Researcher: The target is a DUF403 domain-containing protein from Pseudomonadota, possibly a single domain of it: MNLRPIIAERVEHLCAAMGTALYQVQGVEEILAKYHSIAFKLSDSPTLQEINNEFDRNFSHTAGMLVGLLRNERGADDQIAKRLSEFVDERAWLVHKLRRTDYLSLRDESGFQAVMRRVAQLENECEQLIELFHSLLVEYFISLGTPREHIEKEHEKALREIYGE

The starting design is an 88-residue minibinder: GRPWTPEERTLFYVVLLMLYFAQRILAALDEEGDESEEAIERHLERNREQVRARLALEGVGSEENVERHLDRVRGIVRDLLEIRRAAR

Structure prediction before any mutation:
């Protein structure tokens, strides 16, 4: 049996899945920087740009600092901090390790499907984390005294501006 | 609902950012003990360049957008002051 065409097809499917997951990983990176800049008010200077630069230089280190901040604010056993910590590890696997550590898994159907499932699980977790951190920003403003209905009203007004209503 | 488009996410973030500036102005009004329209306008001007800078990072920092969002901040400050007064 010639495995070369089968492995080539599996690599093509894996690369497509990795690309989709990476796009969603970038969405998580964006909301993390935005959340950090608002919720942890470190200075009046343009902190979002500085935070974006730190994520660009070393994501794992900068996200690890954010995990620490969440644990200090919310508790050592905080589930959001735990999910973020696990995301950092899965992102590092996708971006830096998958090709080197999982290439031989593509030789059999079981190994290929396991890698594909892990990539799909990461993509799904990214979608959930993006929604979660948007919700944390809303909760932050509610904690400052802004009624939820006022936040919703302002968002609806802004949507009407885009859609011309 | 359905997942938001990138444009809808950006707009939601910009709204949350304007809420952030409104909260900063409310805190400053509280510190001064002055909720007059003149005090609101003074603090809007003090925050204009930071609003511009943050909007520019989102790709929406044109003069027209800066003025639009300063108007939004002004409206939010007024709305939140009314809510606070009614709660007393």

How does it sit?

Modeller: Every structure and binding outcome here is computed, with nothing measured. The binder's first helix lies along target L137, V138, F141, I151, H155 and L159. Its second helix reaches target K34 and L48, and its third runs past T146, P147 and H150.

Researcher: The first step changes the binder's L to F at position 16, I to L at 76 and L to V at 80. What happens?

Modeller: L16 rests on target L137 and F141, I76 on H150 and E154, and L80 on T146. The modelled interface deteriorates. F16 adds H134, V138 and H155, but L76 only grazes its partners and V80 loses contact. The loosened third helix may outweigh the ring's gains. The starting design remains the baseline.

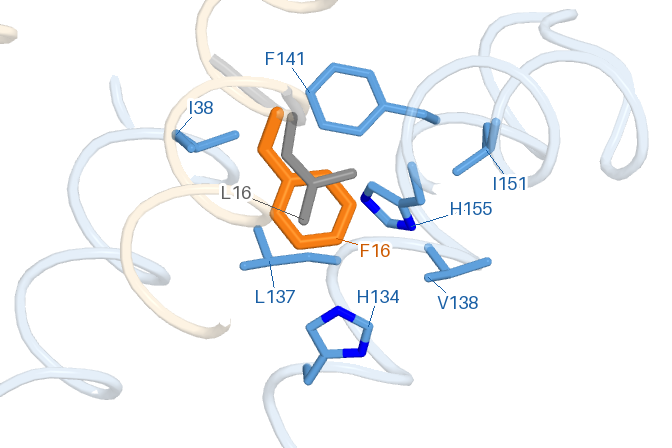
L to F at binder position 16 near target H134, L137 and F141, with the old side chain gray, the new one orange and target residues blue. These views use one predicted model apiece and draw its polar contacts as dashes; the text follows the consensus of the predictions, so the two can differ.

Researcher: What about E to R at position 7, F to M at 12 and Q to H at 23?

Modeller: E7 has no lasting contact. F12 lies against target H134, V138 and H155, while Q23 touches L144 and hydrogen-bonds to T146. Together the changes improve the modelled interface and become the baseline. R7 brushes I162, M12 meets H155 and L159, and H23 adds F141 while keeping glutamine's contacts. Binder L16 now reaches H134 and V138, perhaps using room that F12 vacates, but no single change can take the credit.

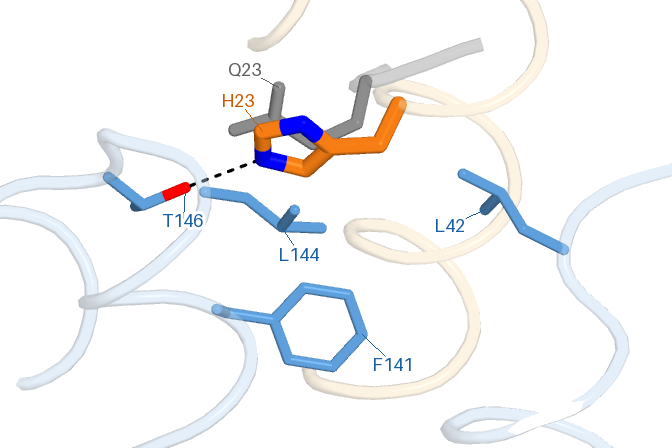
Q to H at binder position 23, with target F141, L144 and T146.

Researcher: And M to Y at position 12, R to H at 54 and I to Q at 83?

Modeller: M12 contacts target H155 and L159, R54 hydrogen-bonds to S37 and leans on L48, and I83 touches P147. The modelled interface deteriorates sharply. Y12 moves to V138, I151 and H155, H54 keeps only L48, and Q83 disengages. Binder E8 also loses its hydrogen bond to Y163. The damage may be spread over several sites.

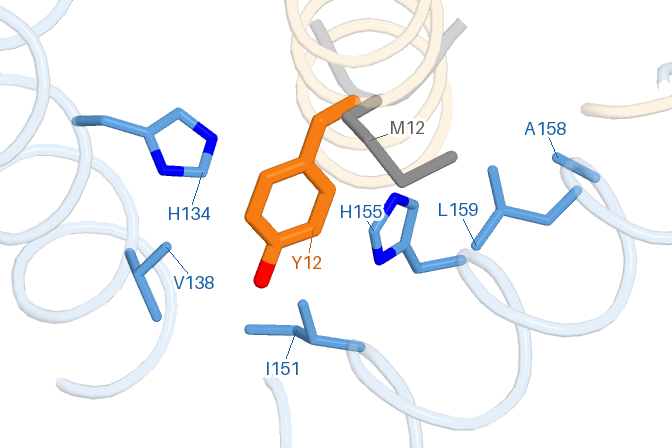
M to Y at binder position 12, with target V138, I151, H155 and L159.

Researcher: Next comes R to H at position 9, R to E at 54 and L to A at 57.

Modeller: In the baseline R9 touches target I130, R54 holds S37 and L48, and L57 also meets L48. Here the modelled interface deteriorates badly, and the binder shifts. H9 gains a hydrogen bond to H134 and E54 a salt bridge to K41, but neither E54 nor A57 touches L48. The new polar links apparently cannot make up for the lost packing.

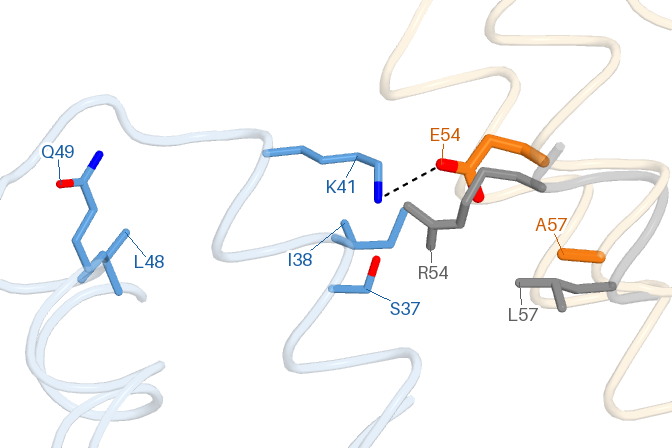
R to E at binder position 54 and L to A at 57, with target S37, K41 and L48.

Researcher: How about R to W at position 7, L to V at 17 and H to V at 23?

Modeller: R7 skims target I162, L17 has no regular partner, and H23 contacts F141, L144 and T146. A large deterioration of the modelled interface follows. W7 only grazes Y163, and V17 stays clear. V23 keeps its packing but cannot hydrogen-bond to T146. That loss is a plausible cause, as is valine's poor fit to helices.

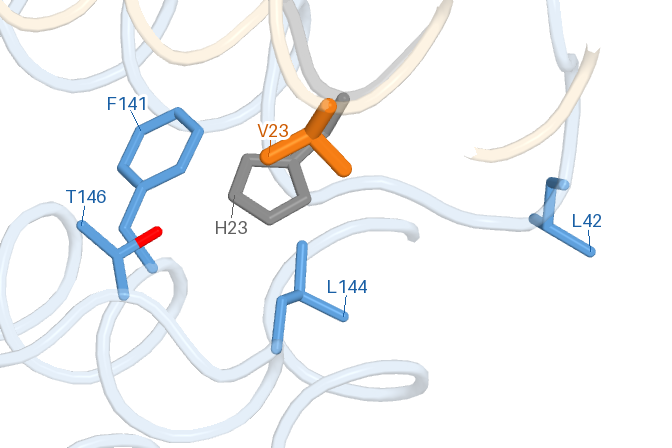
H to V at binder position 23, with target F141, L144 and T146.

Researcher: What does L to G at position 19 do alone?

Modeller: L19 sits against target F141 and I151. The modelled interface deteriorates. Glycine hardly reaches F141, so it probably leaves a gap on this hydrophobic surface, and it may loosen the helix.

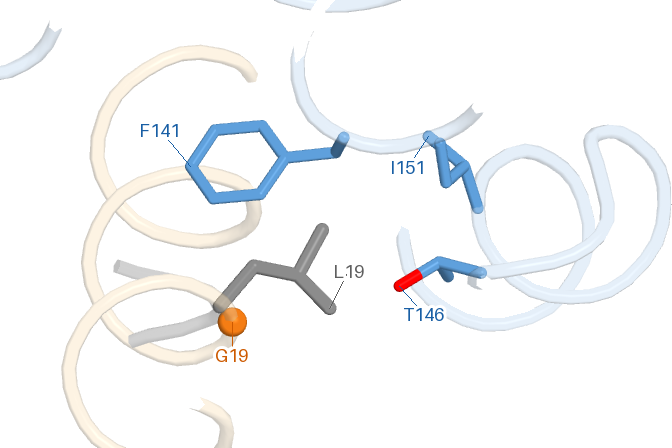
L to G at binder position 19, with target F141 and I151.

Researcher: And Y to T at position 20?

Modeller: Y20 covers target I38, L42 and F141 and hydrogen-bonds to S45. With threonine, the modelled interface deteriorates. Only the F141 contact survives, which suggests the side chain is too short to span the site.

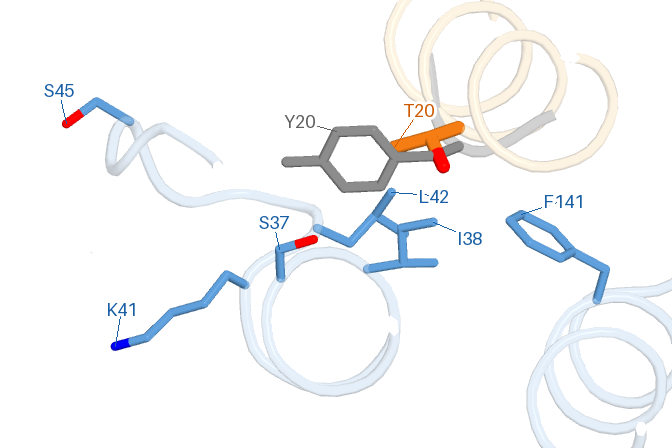
Y to T at binder position 20, with target I38, L42, S45 and F141.

Researcher: What if E becomes R at position 58?

Modeller: E58 forms a salt bridge with target K34. The modelled interface deteriorates severely. R58 finds target E30 but puts positive charge beside K34, and distant binder E8 loses its contacts. Repulsion replacing attraction likely unsettles the fit.

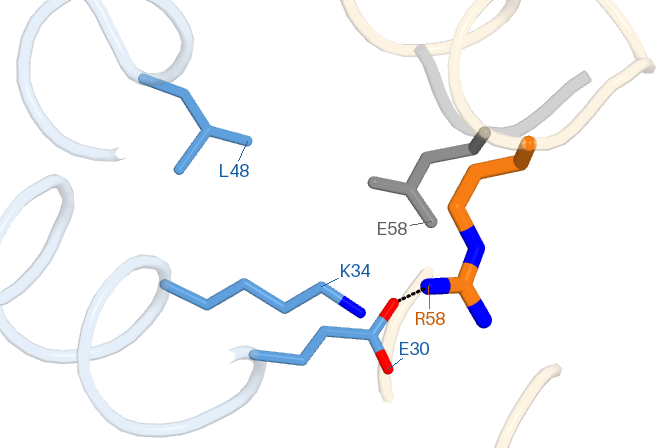
E to R at binder position 58, with target E30 and K34.

Researcher: Now L to T at position 16?

Modeller: Baseline L16 nestles among target H134, L137, V138 and F141. This step makes the modelled interface deteriorate. T16 retains only L137 and F141, and being smaller and polar, it probably suits this largely nonpolar patch less well.

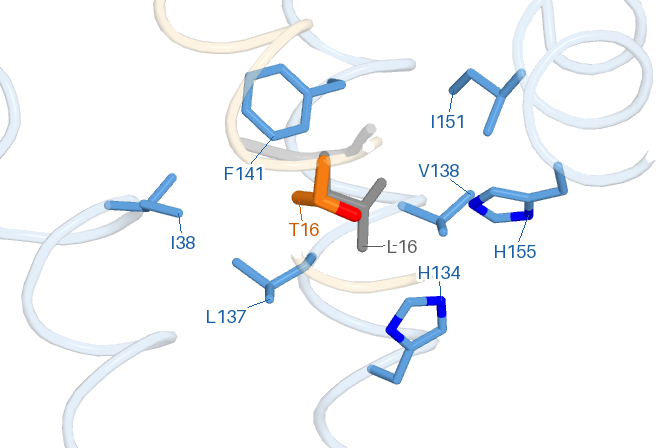
L to T at binder position 16, with target H134, L137, V138 and F141.

Researcher: Take R to I at position 7 with R to F at 54.

Modeller: R7 is at the fringe of target I162, and R54 engages S37 and L48. The pair causes the modelled interface to deteriorate. I7 settles on I162 and F54 keeps L48, but the S37 hydrogen bond disappears. Every replacement of R54 so far loses that bond, though always alongside other changes, so its importance is an inference.

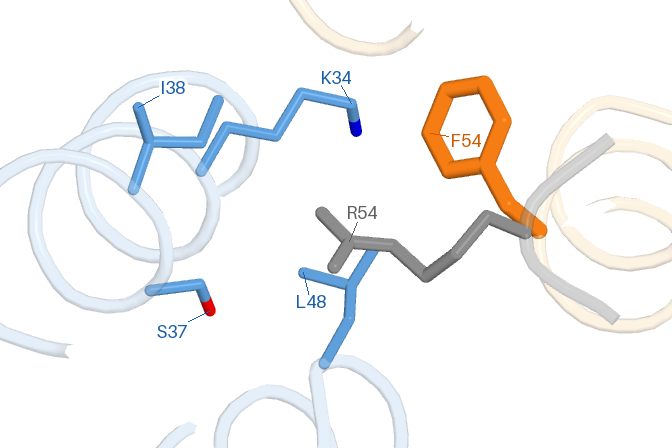
R to F at binder position 54, with target S37 and L48.

Researcher: How does Y to V at position 20 fare?

Modeller: The tyrosine spans target I38, L42 and F141 and bonds to S45. The modelled interface deteriorates. Valine keeps those hydrophobic partners but not the hydrogen bond, while binder R54 lets go of S37 and L57 of L48. Nonpolar character alone seems insufficient without the ring's reach.

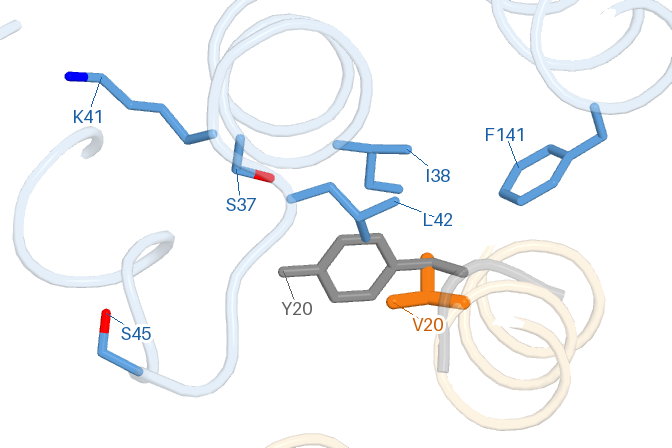
Y to V at binder position 20, with target I38, L42, S45 and F141.

Researcher: And L to Y at position 19?

Modeller: The leucine touches target F141 and I151. The modelled interface improves, making this the baseline. Y19 keeps both, extends to T146, H150 and E154, and hydrogen-bonds to H150, including its backbone. The ring probably fills spare room while its hydroxyl finds a polar partner at the edge.

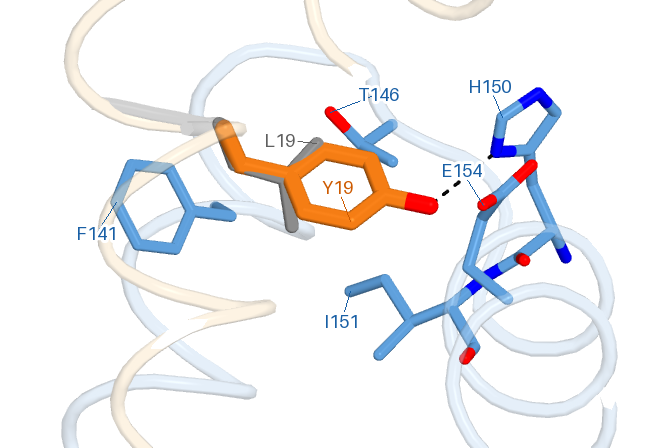
L to Y at binder position 19, with target F141, T146, H150 and I151.

Researcher: What about L to F at position 11?

Modeller: L11 lies on target A158 and I162. The modelled interface is essentially unchanged, so the baseline stays. F11 keeps I162, and binder M12 picks up A158, so contacts seem merely redistributed.

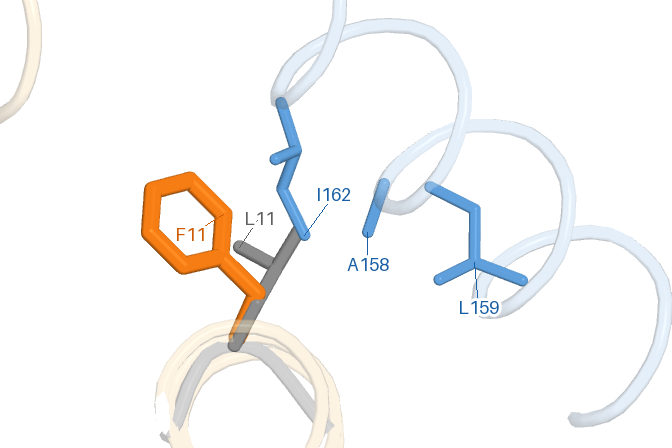
L to F at binder position 11, with target A158 and I162.

Researcher: And L to M at position 80?

Modeller: L80 touches target T146. The modelled interface holds level, and leucine is retained. M80 also reaches P147 and H150, but the contacts do not explain why that brings no gain.

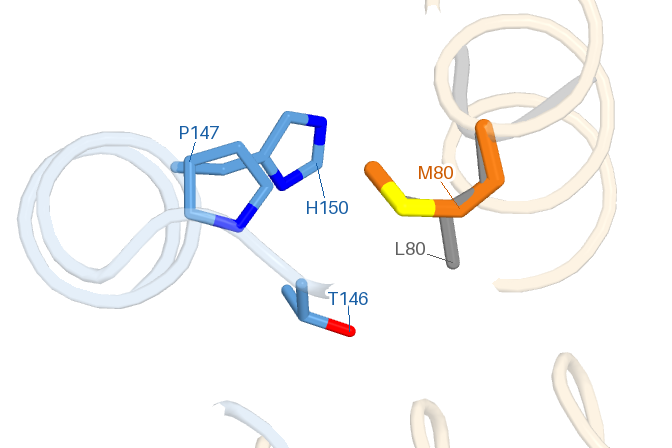
L to M at binder position 80, with target T146, P147 and H150.

Researcher: Then Y to W at position 20 with I to F at 76?

Modeller: Y20 now rests on target I38, L42 and F141, and I76 on H150. The modelled interface improves, and both changes enter the baseline. W20 adds S43 and D44 and hydrogen-bonds to the K41 backbone, while F76 adds E154. Binder R24 also bonds to the L42 backbone. Broader rings likely cover more surface, though their contributions cannot be separated.

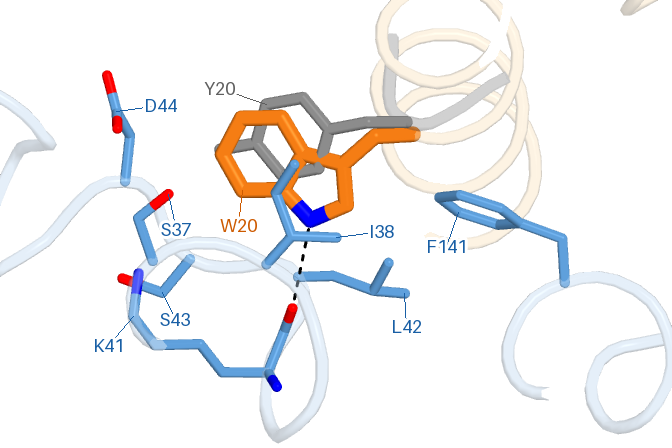
Y to W at binder position 20, with target I38, K41, L42, D44 and F141.

Researcher: What follows from H to T at position 23 and F to N at 76?

Modeller: H23 meets target L144 and hydrogen-bonds to T146, and F76 lies across H150 and E154. The modelled interface deteriorates. T23 only brushes F141 and L144, missing T146 despite its hydroxyl, and N76 scarcely reaches H150. Both are probably too short.

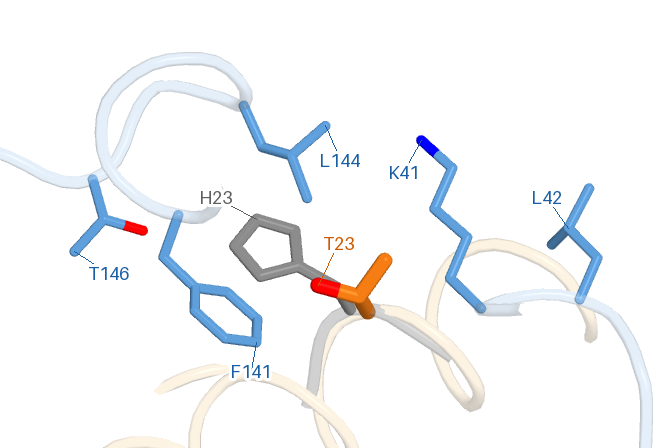
H to T at binder position 23, with target F141, L144 and T146.

Researcher: Which design comes out best?

Modeller: The one carrying R7, M12, Y19, W20, H23 and F76. Its modelled interface is confidently predicted and greatly improved over the start: GRPWTPRERTLMYVVLLMYWFAHRILAALDEEGDESEEAIERHLERNREQVRARLALEGVGSEENVERHLDRVRGFVRDLLEIRRAAR

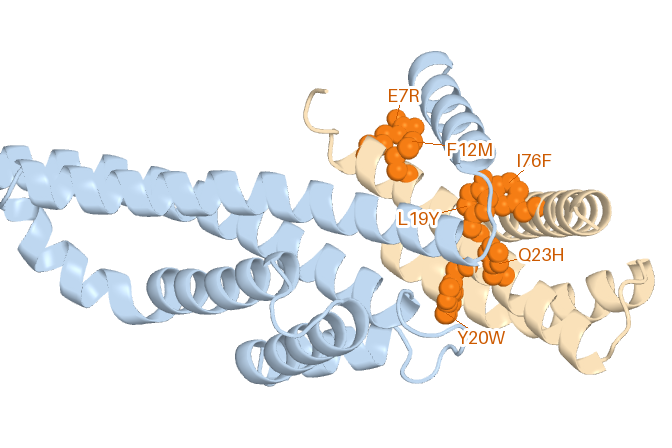
The final complex, with the target pale blue, the binder pale orange and side chains that differ from the start as orange spheres.

Researcher: What does this target want from a binder?

Modeller: The predictions favor a first helix that covers the surface around target F141: leucine at binder position 16, tyrosine at 19 bonding to H150, and a large aromatic at 20 reaching the loop around L42. They also favor glutamate at 58 facing target K34.

Combined changes give more tentative support to methionine at 12, a side chain at 23 long enough to hydrogen-bond to target T146, arginine at 54 for S37, leucine at 57 for L48, and phenylalanine at 76 over H150. Positions 11 and 80 tolerate the hydrophobic alternatives tried. The predictions argue against small residues at 16, 19 and 20, positive charge at 58, and judging a change solely by the contacts it adds.